A binder for this site on YhcF, a GntR-family transcriptional regulator from the Terrabacteria group, faces a problem of mixed chemistry. Aliphatic side chains lie among carboxylates, amides and arginines, so covering the nonpolar surface also means accommodating polar groups that would otherwise bond to water. The candidate is a helical minibinder of 76 residues. No experiment stands behind the structures or outcomes described here; all are computed predictions.

Target sequence: MTSRSILSADEDGSTARDIYHQLRGVIMSGQLGANERLPTVRQTATDLGVAQGTAAKAYKMLEQAGLVVSRTAAGTRVAESAAVLPRAIAQRIRELAEEASATRIELDDVINVLRLVWRTNSGPNRDDTKESEQLEQNPVRE

Starting binder sequence: SPELRRELMDHAASFIASVAADPEIVRALKSKKAQQETKLALYIELIKRAGGPPEAGPWPSEAMRSLDRFLERLQQ

Backbone model:
Amino acid sequence: MTSRSILSADEDGSTARDIYHQLRGVIMSGQLGANERLPTVRQTATDLGVAQGTAAKAYKMLEQAGLVVSRTAAGTRVAESAAVLPRAIAQRIRELAEEASATRIELDDVINVLRLVWRTNSGPNRDDTKESEQLEQNPVRE
Amino acid sequence: SPELRRELMDHAASFIASVAADPEIVRALKSKKAQQETKLALYIELIKRAGGPPEAGPWPSEAMRSLDRFLERLQQ
């Protein structure tokens, strides 16, 4: 049970990805804000019962994703530039996801409606030609 | 802070109690994979509750040891 991988050719890699994804979720949800300290690699490894290299891989993935910065004397902290949502916003997103799941609404439908609401709240000065083209590529010619 | 440490220990105890009360979860915890997933779940919950700068002493290793002791007992 030390790994989800049935092949286990890179068991510490699979476990490292699990740790990374969970910590990324904590940072993205705003539960850890900018400059907040994570536990050390050693502490995380000890607390989870994994090899230090496994925990180190997870932290490196966080650093490569721009979510944390590591300094020898200061340890690992959430990057100031991380796309961290305020806690209140993250909570509302979780509540929305739970309700949508309970009513069997497809994720894509939630995302599409959210984009529309976002555009309405942002006003007309935004260029909304980005993101996946909703239905067809910009059909309006003028 | 002593209040944060107490809160983390209380949450871990509640987490362990809820796991222990569910026979399906206890049965699944014979598997090492399920044990590891359970440890990660508690660890993430503790990190979320520690929010803000972690100024108080050691990170919540004590709470994680409580879960380790529970899991060890399931092996018997």
């Amino acid at each position: 049970m030390t790994s989800r991988s049935i092949l286990s050719a890179d068991e510490d890699g699979s476990t490292a990805r699990d740790i990374y994804h969970q910590l990324r979720g904590v940072i993205m949800s705003g539960q850890l804000g900018a400059n907040e300290r994570l536990p050390t690699v050693r502490q995380t490894a000890t607390d989870l019962g994994v090899a230090q290299g496994t925990a180190a891989k997870a932290y490196k993935m966080l650093e490569q994703a721009g979510l944390v910065v590591s300094r020898t004397a200061a340890g690992t902290r959430v990057a100031e530039s991380a796309a961290v949502l305020p806690r209140a916003i993250a909570q509302r997103i979780r509540e929305l996801a739970e309700e949508a799941s309970a009513t069997r609404i497809e994720l894509d439908d939630v995302i599409n409606v959210l984009r529309l609401v976002w555009r309405t709240n942002s006003g007309p000065n935004r260029d909304d030609t980005k993101e996946s083209e909703q239905l067809e590529q910009n059909p309006v010619r003028e | 802070s002593p209040e944060l440490r107490r809160e983390l220990m209380d949450h871990a105890a509640s987490f362990i109690a809820s796991v222990a009360a569910d026979p399906e979860i206890v049965r699944a915890l014979k598997s090492k994979k399920a044990q590891q997933e359970t440890k990660l779940a508690l660890y993430i919950e503790l990190i979320k509750r520690a929010g803000g700068p972690p100024e108080a002493g050691p990170w919540p290793s004590e709470a994680m040891r409580s879960l380790d002791r529970f899991l060890e007992r399931l092996q018997q």

The site is largely helical, including the target's D18, I19, Q22, L23, V26, Q43, T44, D47 and L48, with R37 and L38 in a strand and Q31, L32 and P39 in loops. The binder meets it with its third and fourth helices. Each mutant is made from, and compared with, the working design, meaning the best one so far.

## Mutant 1: E37→A/L40→F

With E37→A/L40→F, predicted affinity for the target worsens greatly. In the binder's third helix, E37 has no lasting contact, and alanine only grazes the target's I6. The binder's L40 rests against the target's D18, I19, Q22 and L48; phenylalanine loses D18, and the binder repositions. A rigid ring may fit here less well than a branched aliphatic chain, but the two mutations cannot be judged separately. Neither is kept.

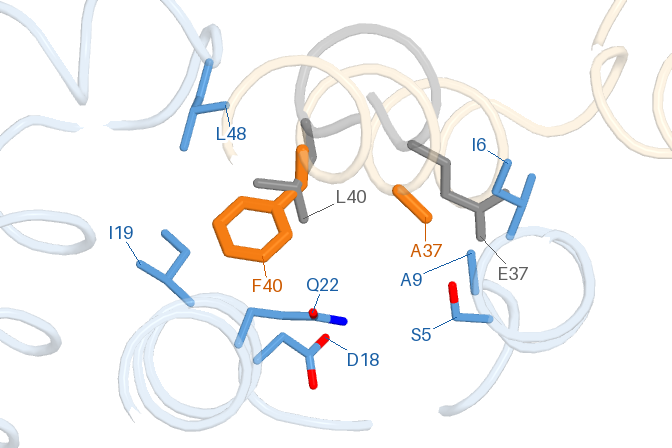
E37→A/L40→F near the target's I6, D18, I19, Q22 and L48, with old side chains gray, new ones orange and target residues blue. The close-ups each come from a single predicted structure, whose polar contacts are dashed; the text counts only contacts that most of the models share.

## Mutant 2: Y43→S

Changing Y43→S makes the binder's predicted hold much looser. This third-helix tyrosine lies across the target's P39, T44, D47 and L48 and hydrogen-bonds to T44. Serine replaces all that with a hydrogen bond to D47. The binder moves, forming some new contacts, but its K39 loses a hydrogen bond to the target's L48 backbone and its L40 leaves the target's D18 and I19. A hydroxyl apparently cannot compensate for the ring's reach and surface. Tyrosine stays.

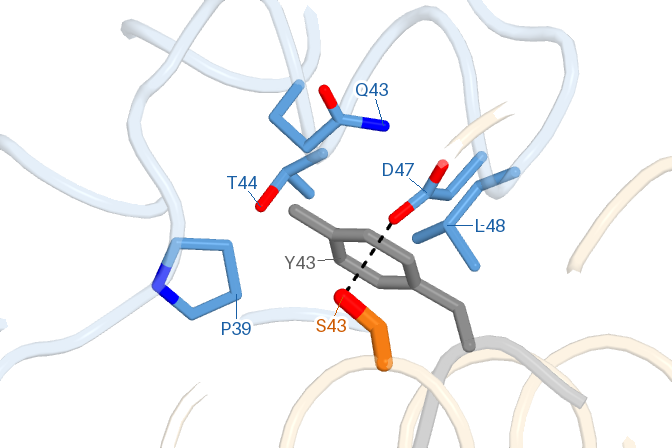
Y43→S with the target's P39, Q43, T44, D47 and L48.

## Mutant 3: A34→W

Predicted affinity decreases following A34→W. Neither alanine nor tryptophan at this third-helix position touches the target consistently, so the contacts do not explain the decline. The large indole adds bulk without finding a partner, and the mutation is dropped.

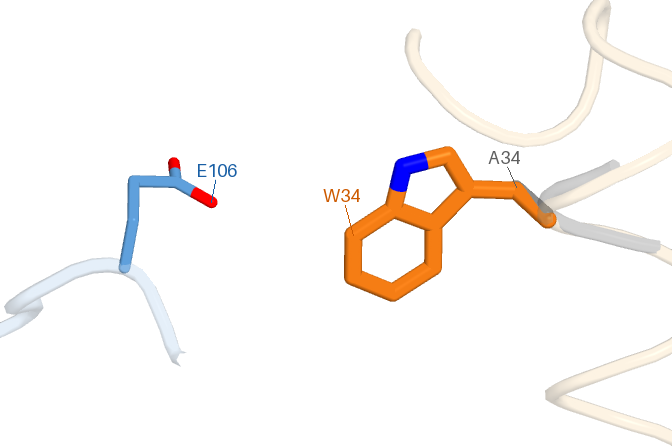
A34→W near the target's E106, with the old binder superimposed on the new pose.

## Mutant 4: E37→D

Taken on its own, E37→D is predicted to favor binding. The binder's glutamate has no persistent partner, while aspartate, shorter by a methylene, sits close to the target's D18. Neighboring carboxylates ordinarily repel, so this contact does not account for the gain and is no argument for pairing like charges. The mutant becomes the working design.

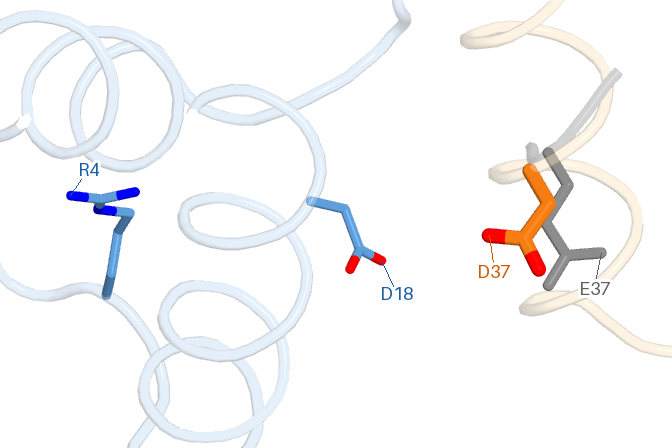
E37→D with the target's R4 and D18.

## Mutant 5: K39→L/Y43→F

The K39→L/Y43→F mutant's predicted grip is far looser than before. In the third helix, the binder's K39 lies along the target's L48 and hydrogen-bonds to its backbone, while the binder's Y43 bonds to the target's T44. Leucine and phenylalanine preserve nonpolar bulk but remove both side-chain donors. No reliable bound arrangement emerges, so new contacts cannot be read, and the loss cannot be assigned to either mutation. Both are discarded.

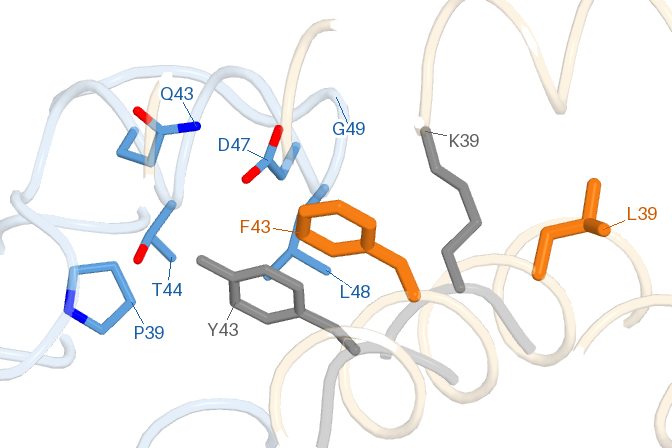
K39→L/Y43→F superimposed on the earlier pose, beside the target's P39, Q43, T44, D47, L48 and G49.

## Mutant 6: Y43→K

With Y43→K, computed affinity worsens sharply. Lysine still touches the target's P39 and D47 and forms a salt bridge with D47, but gives up tyrosine's contacts with T44 and L48. The binder settles differently: its K33 reaches the target's D18, while its K39 loses the backbone hydrogen bond. An ion pair, which must compete with hydration, seems a poor exchange for a ring that both packs and hydrogen-bonds. The working design is unchanged.

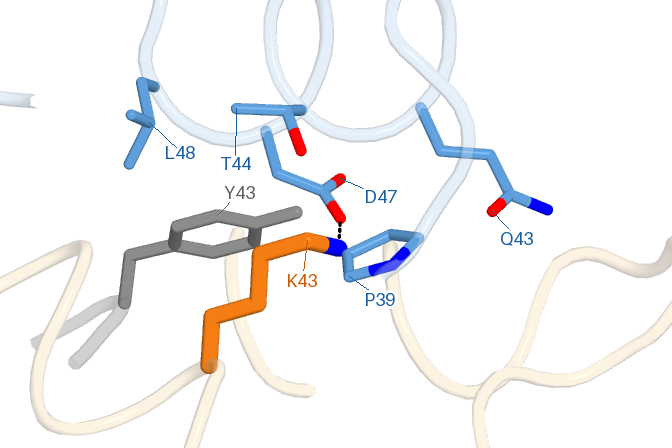
Y43→K with the target's P39, Q43, T44, D47 and L48.

## Mutant 7: K39→T/K48→A

Changing K39→T/K48→A leaves the expected hold much looser. Both lysines belong to the binder's third helix, K39 meeting the target's L48, and K48 lying against the target's V26 and Q31. Lysine's methylenes provide nonpolar surface as well as reach, and both replacements are much shorter. The mutant cannot be placed on the target with confidence, and each mutation's share is unresolved. Both lysines stay.

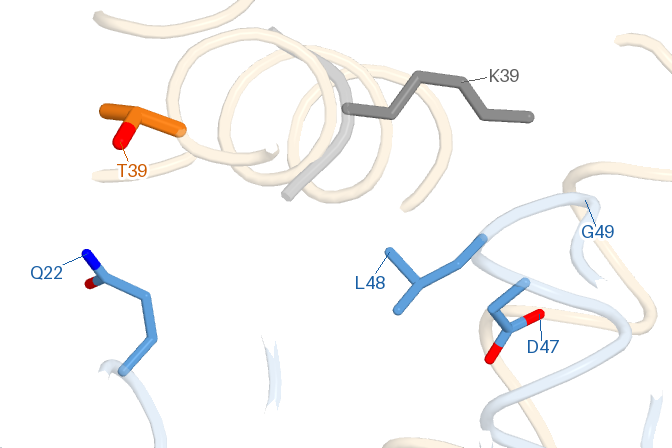
K39→T superimposed on the earlier pose, beside the target's Q22, D47, L48 and G49.

## Mutant 8: P54→E

Predicted affinity is roughly maintained following P54→E. This fourth-helix proline only brushes the target's R37. Glutamate could in principle pair with that arginine, but makes no lasting contact. Placing an opposite charge nearby does not ensure a salt bridge, and proline is retained.

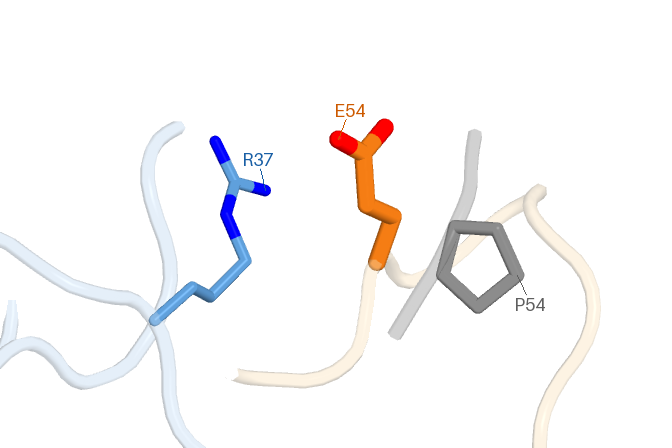
P54→E near the target's R37, with the old binder superimposed on the new pose.

## Mutant 9: K39→A

By itself, K39→A is predicted to disfavor binding strongly. Alanine removes both the chain that lies along the target's L48 and the amine that bonds to its backbone, and no dependable complex is modelled. Losing this lysine could therefore be enough to explain mutants 5 and 7, although their other mutations may also be harmful. K39 remains in the binder.

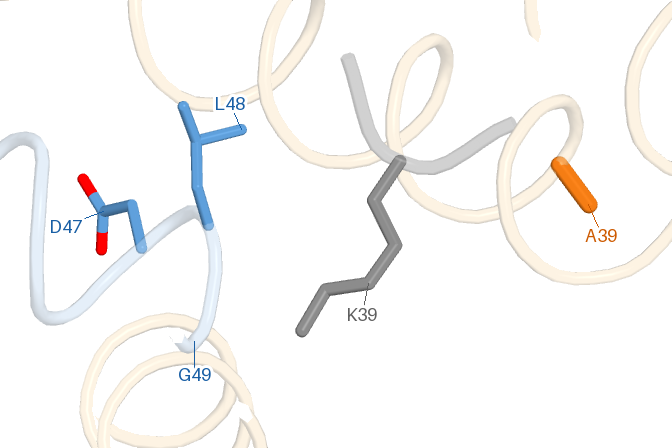
K39→A superimposed on the earlier pose, beside the target's D47, L48 and G49.

## Mutant 10: G57→F/P60→M

The G57→F/P60→M mutant's predicted grip is tighter than before. Neither original fourth-helix residue engages the target consistently. The binder's F57 now spreads over the target's R37, L38, P39 and Q43, and its backbone hydrogen-bonds to Q43, while the binder's M60 just skims the target's P39. An aromatic face suits the nonpolar parts of these residues and plausibly contributes, but replacing glycine and proline also alters backbone freedom, and neither mutation is tested alone.

The binder resettles: its Y43 no longer lies against the target's P39, and its K39 touches the target's L48 without the hydrogen bond. Both mutations join D37 in the working design.

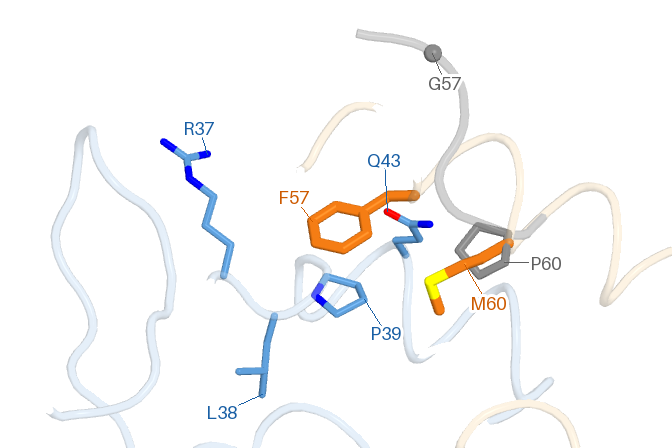
G57→F/P60→M with the target's R37, L38, P39 and Q43, the old binder superimposed on the new pose.

## Mutant 11: Y43→V

With Y43→V, predicted affinity falls steeply. In the working design, the binder's tyrosine still covers the target's T44, D47 and L48 and hydrogen-bonds to T44. Valine is short, lacks a hydroxyl and is less comfortable in a helix, and the mutant yields no trustworthy placement. Hydrophobicity alone appears insufficient here, so tyrosine is kept.

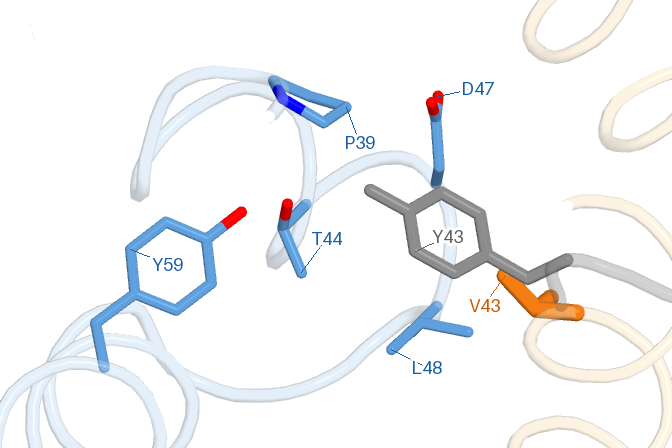
Y43→V superimposed on the earlier pose, beside the target's P39, T44, D47, L48 and Y59.

## Mutant 12: I44→F

Changing I44→F loosens the modelled hold considerably. This third-helix isoleucine nestles against the target's Q22, L23 and V26. Phenylalanine keeps Q22 and L23 but trades V26 for I19, while the binder's neighboring L40 loses the target's D18 and Q22. The larger ring probably crowds a surface that the two aliphatic side chains share well. The mutation is set aside.

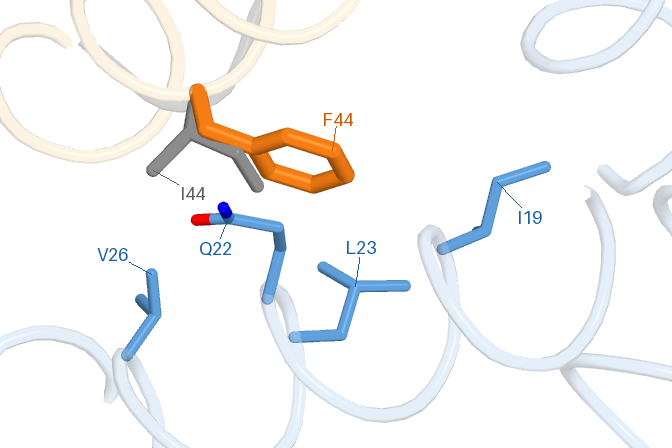
I44→F with the target's I19, Q22, L23 and V26.

## Mutant 13: Y43→R/M60→L

Predicted affinity decreases greatly following Y43→R/M60→L. The binder's arginine touches the target's P39 and Q43 and forms a salt bridge with D47, abandoning T44 and L48. At binder position 60, a glancing contact with the target's P39 becomes one with Q43. The binder moves, and a salt bridge that the working design makes between its K33 and the target's D18 breaks. The resemblance to Y43→K points to the loss of tyrosine, though leucine may contribute. Neither mutation is carried forward.

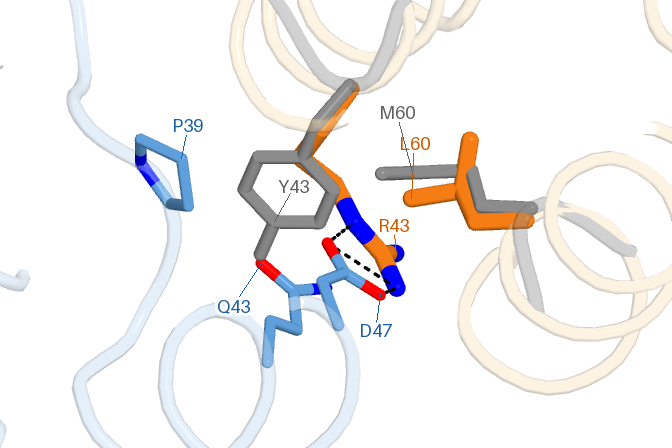
Y43→R/M60→L with the target's P39, Q43 and D47, the old binder superimposed on the new pose.

## Mutant 14: K39→E

As a single mutation, K39→E is predicted to disfavor binding heavily. The binder's lysine now only rests against the target's L48, yet replacing it again leaves no credible bound arrangement. Glutamate might be repelled by the target's nearby D47, but neutral replacements also fare badly. Losing lysine's long, positively charged chain is the more general inference, and lysine stays.

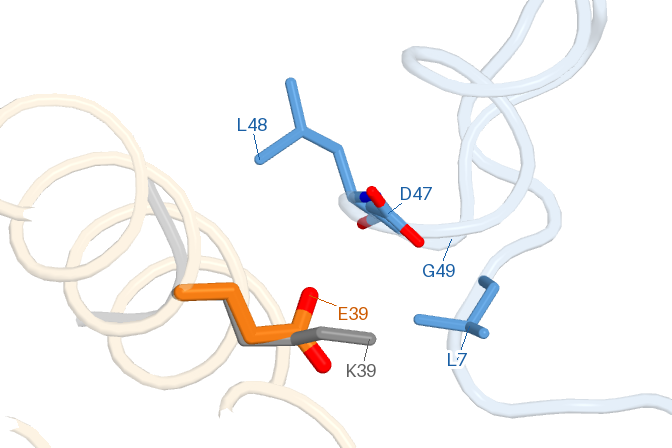
K39→E superimposed on the earlier pose, beside the target's L7, D47, L48 and G49.

## Mutant 15: A34→G

The A34→G mutant's predicted grip is about the same as before. Neither residue makes a lasting contact with the target. Binder position 34 thus tolerates losing its methyl group better than it tolerated tryptophan in an earlier background. With no clear gain, alanine is retained.

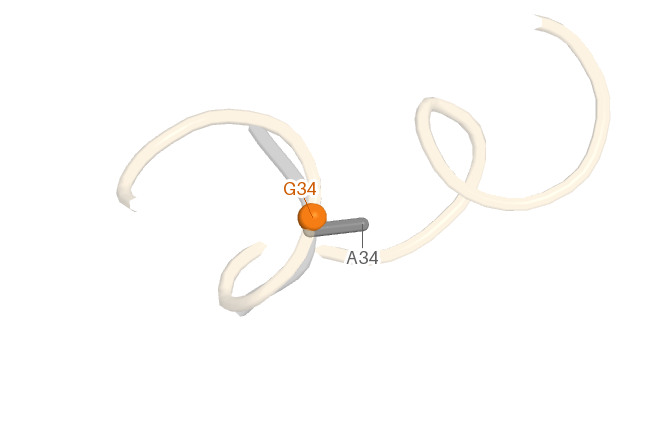
A34→G, with no target residue close enough to be drawn.

## Mutant 16: K32→V

With K32→V, computed affinity worsens greatly. Neither side chain at this third-helix position contacts the target consistently, yet the binder changes position. Direct contacts offer no explanation; the lost charge or valine's weaker helix preference might act indirectly. The mutation is not kept.

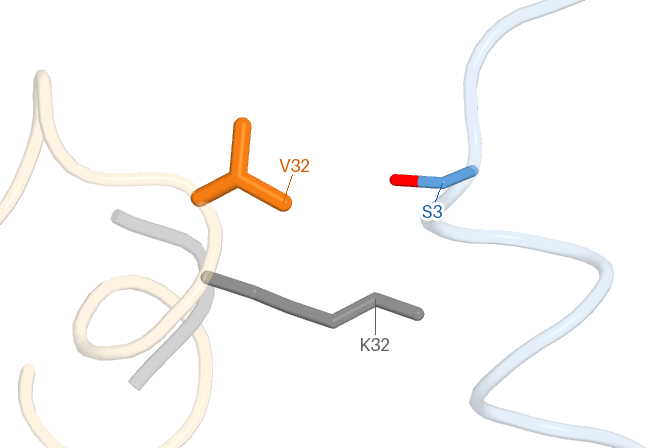
K32→V near the target's S3, with the old binder superimposed on the new pose.

## What the site favors

The best design overall is mutant 10, which carries E37→D/G57→F/P60→M. Its interface is modelled with confidence, and it is predicted to bind far better than the starting design.

Final binder sequence: SPELRRELMDHAASFIASVAADPEIVRALKSKKAQQDTKLALYIELIKRAGGPPEAFPWMSEAMRSLDRFLERLQQ

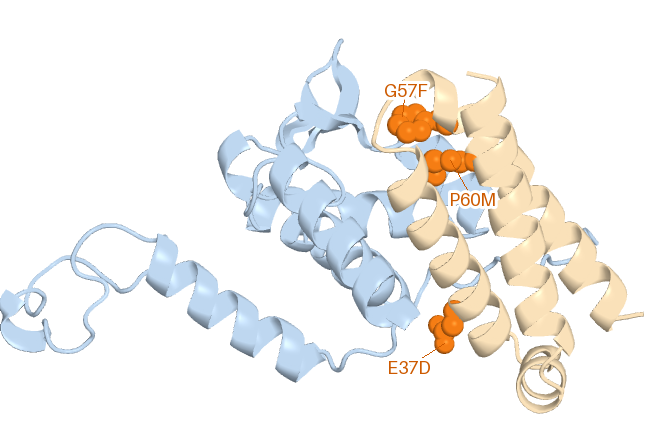
The final complex, with the target pale blue, the binder pale orange and the side chains that differ from the start as orange spheres.

The predictions favor a third helix with closely fitted side chains. Binder position 43 suits tyrosine, whose ring covers the target's T44, D47 and L48 while its hydroxyl bonds to T44. Position 39 suits lysine, lying along the target's L48. Medium-sized aliphatic residues, the binder's L40 and I44, fit the patch around the target's I19, Q22, L23 and V26. Alongside them, the binder's I47 meets the target's L32, its K48 meets V26 and Q31, and its K33 pairs with D18, though none of these three is tested alone.

In the fourth helix, the predictions favor F57 together with M60, placing an aromatic ring over the target's R37, L38, P39 and Q43. The binder's P54 also touches R37, its S61 hydrogen-bonds to the target's Q43 and D47, and its M64 rests against D47. Aspartate at binder position 37 and lysine at 32 are preferred for reasons the contacts leave open.

The predictions argue against shortening or reversing the charge of the binder's K39, exchanging its Y43 for a small or cationic residue, and introducing aromatic bulk at 44, at 34 or, less certainly, at 40. At the center of this site, they favor nonpolar fit combined with a well-placed hydrogen bond over a salt bridge gained at the expense of that fit.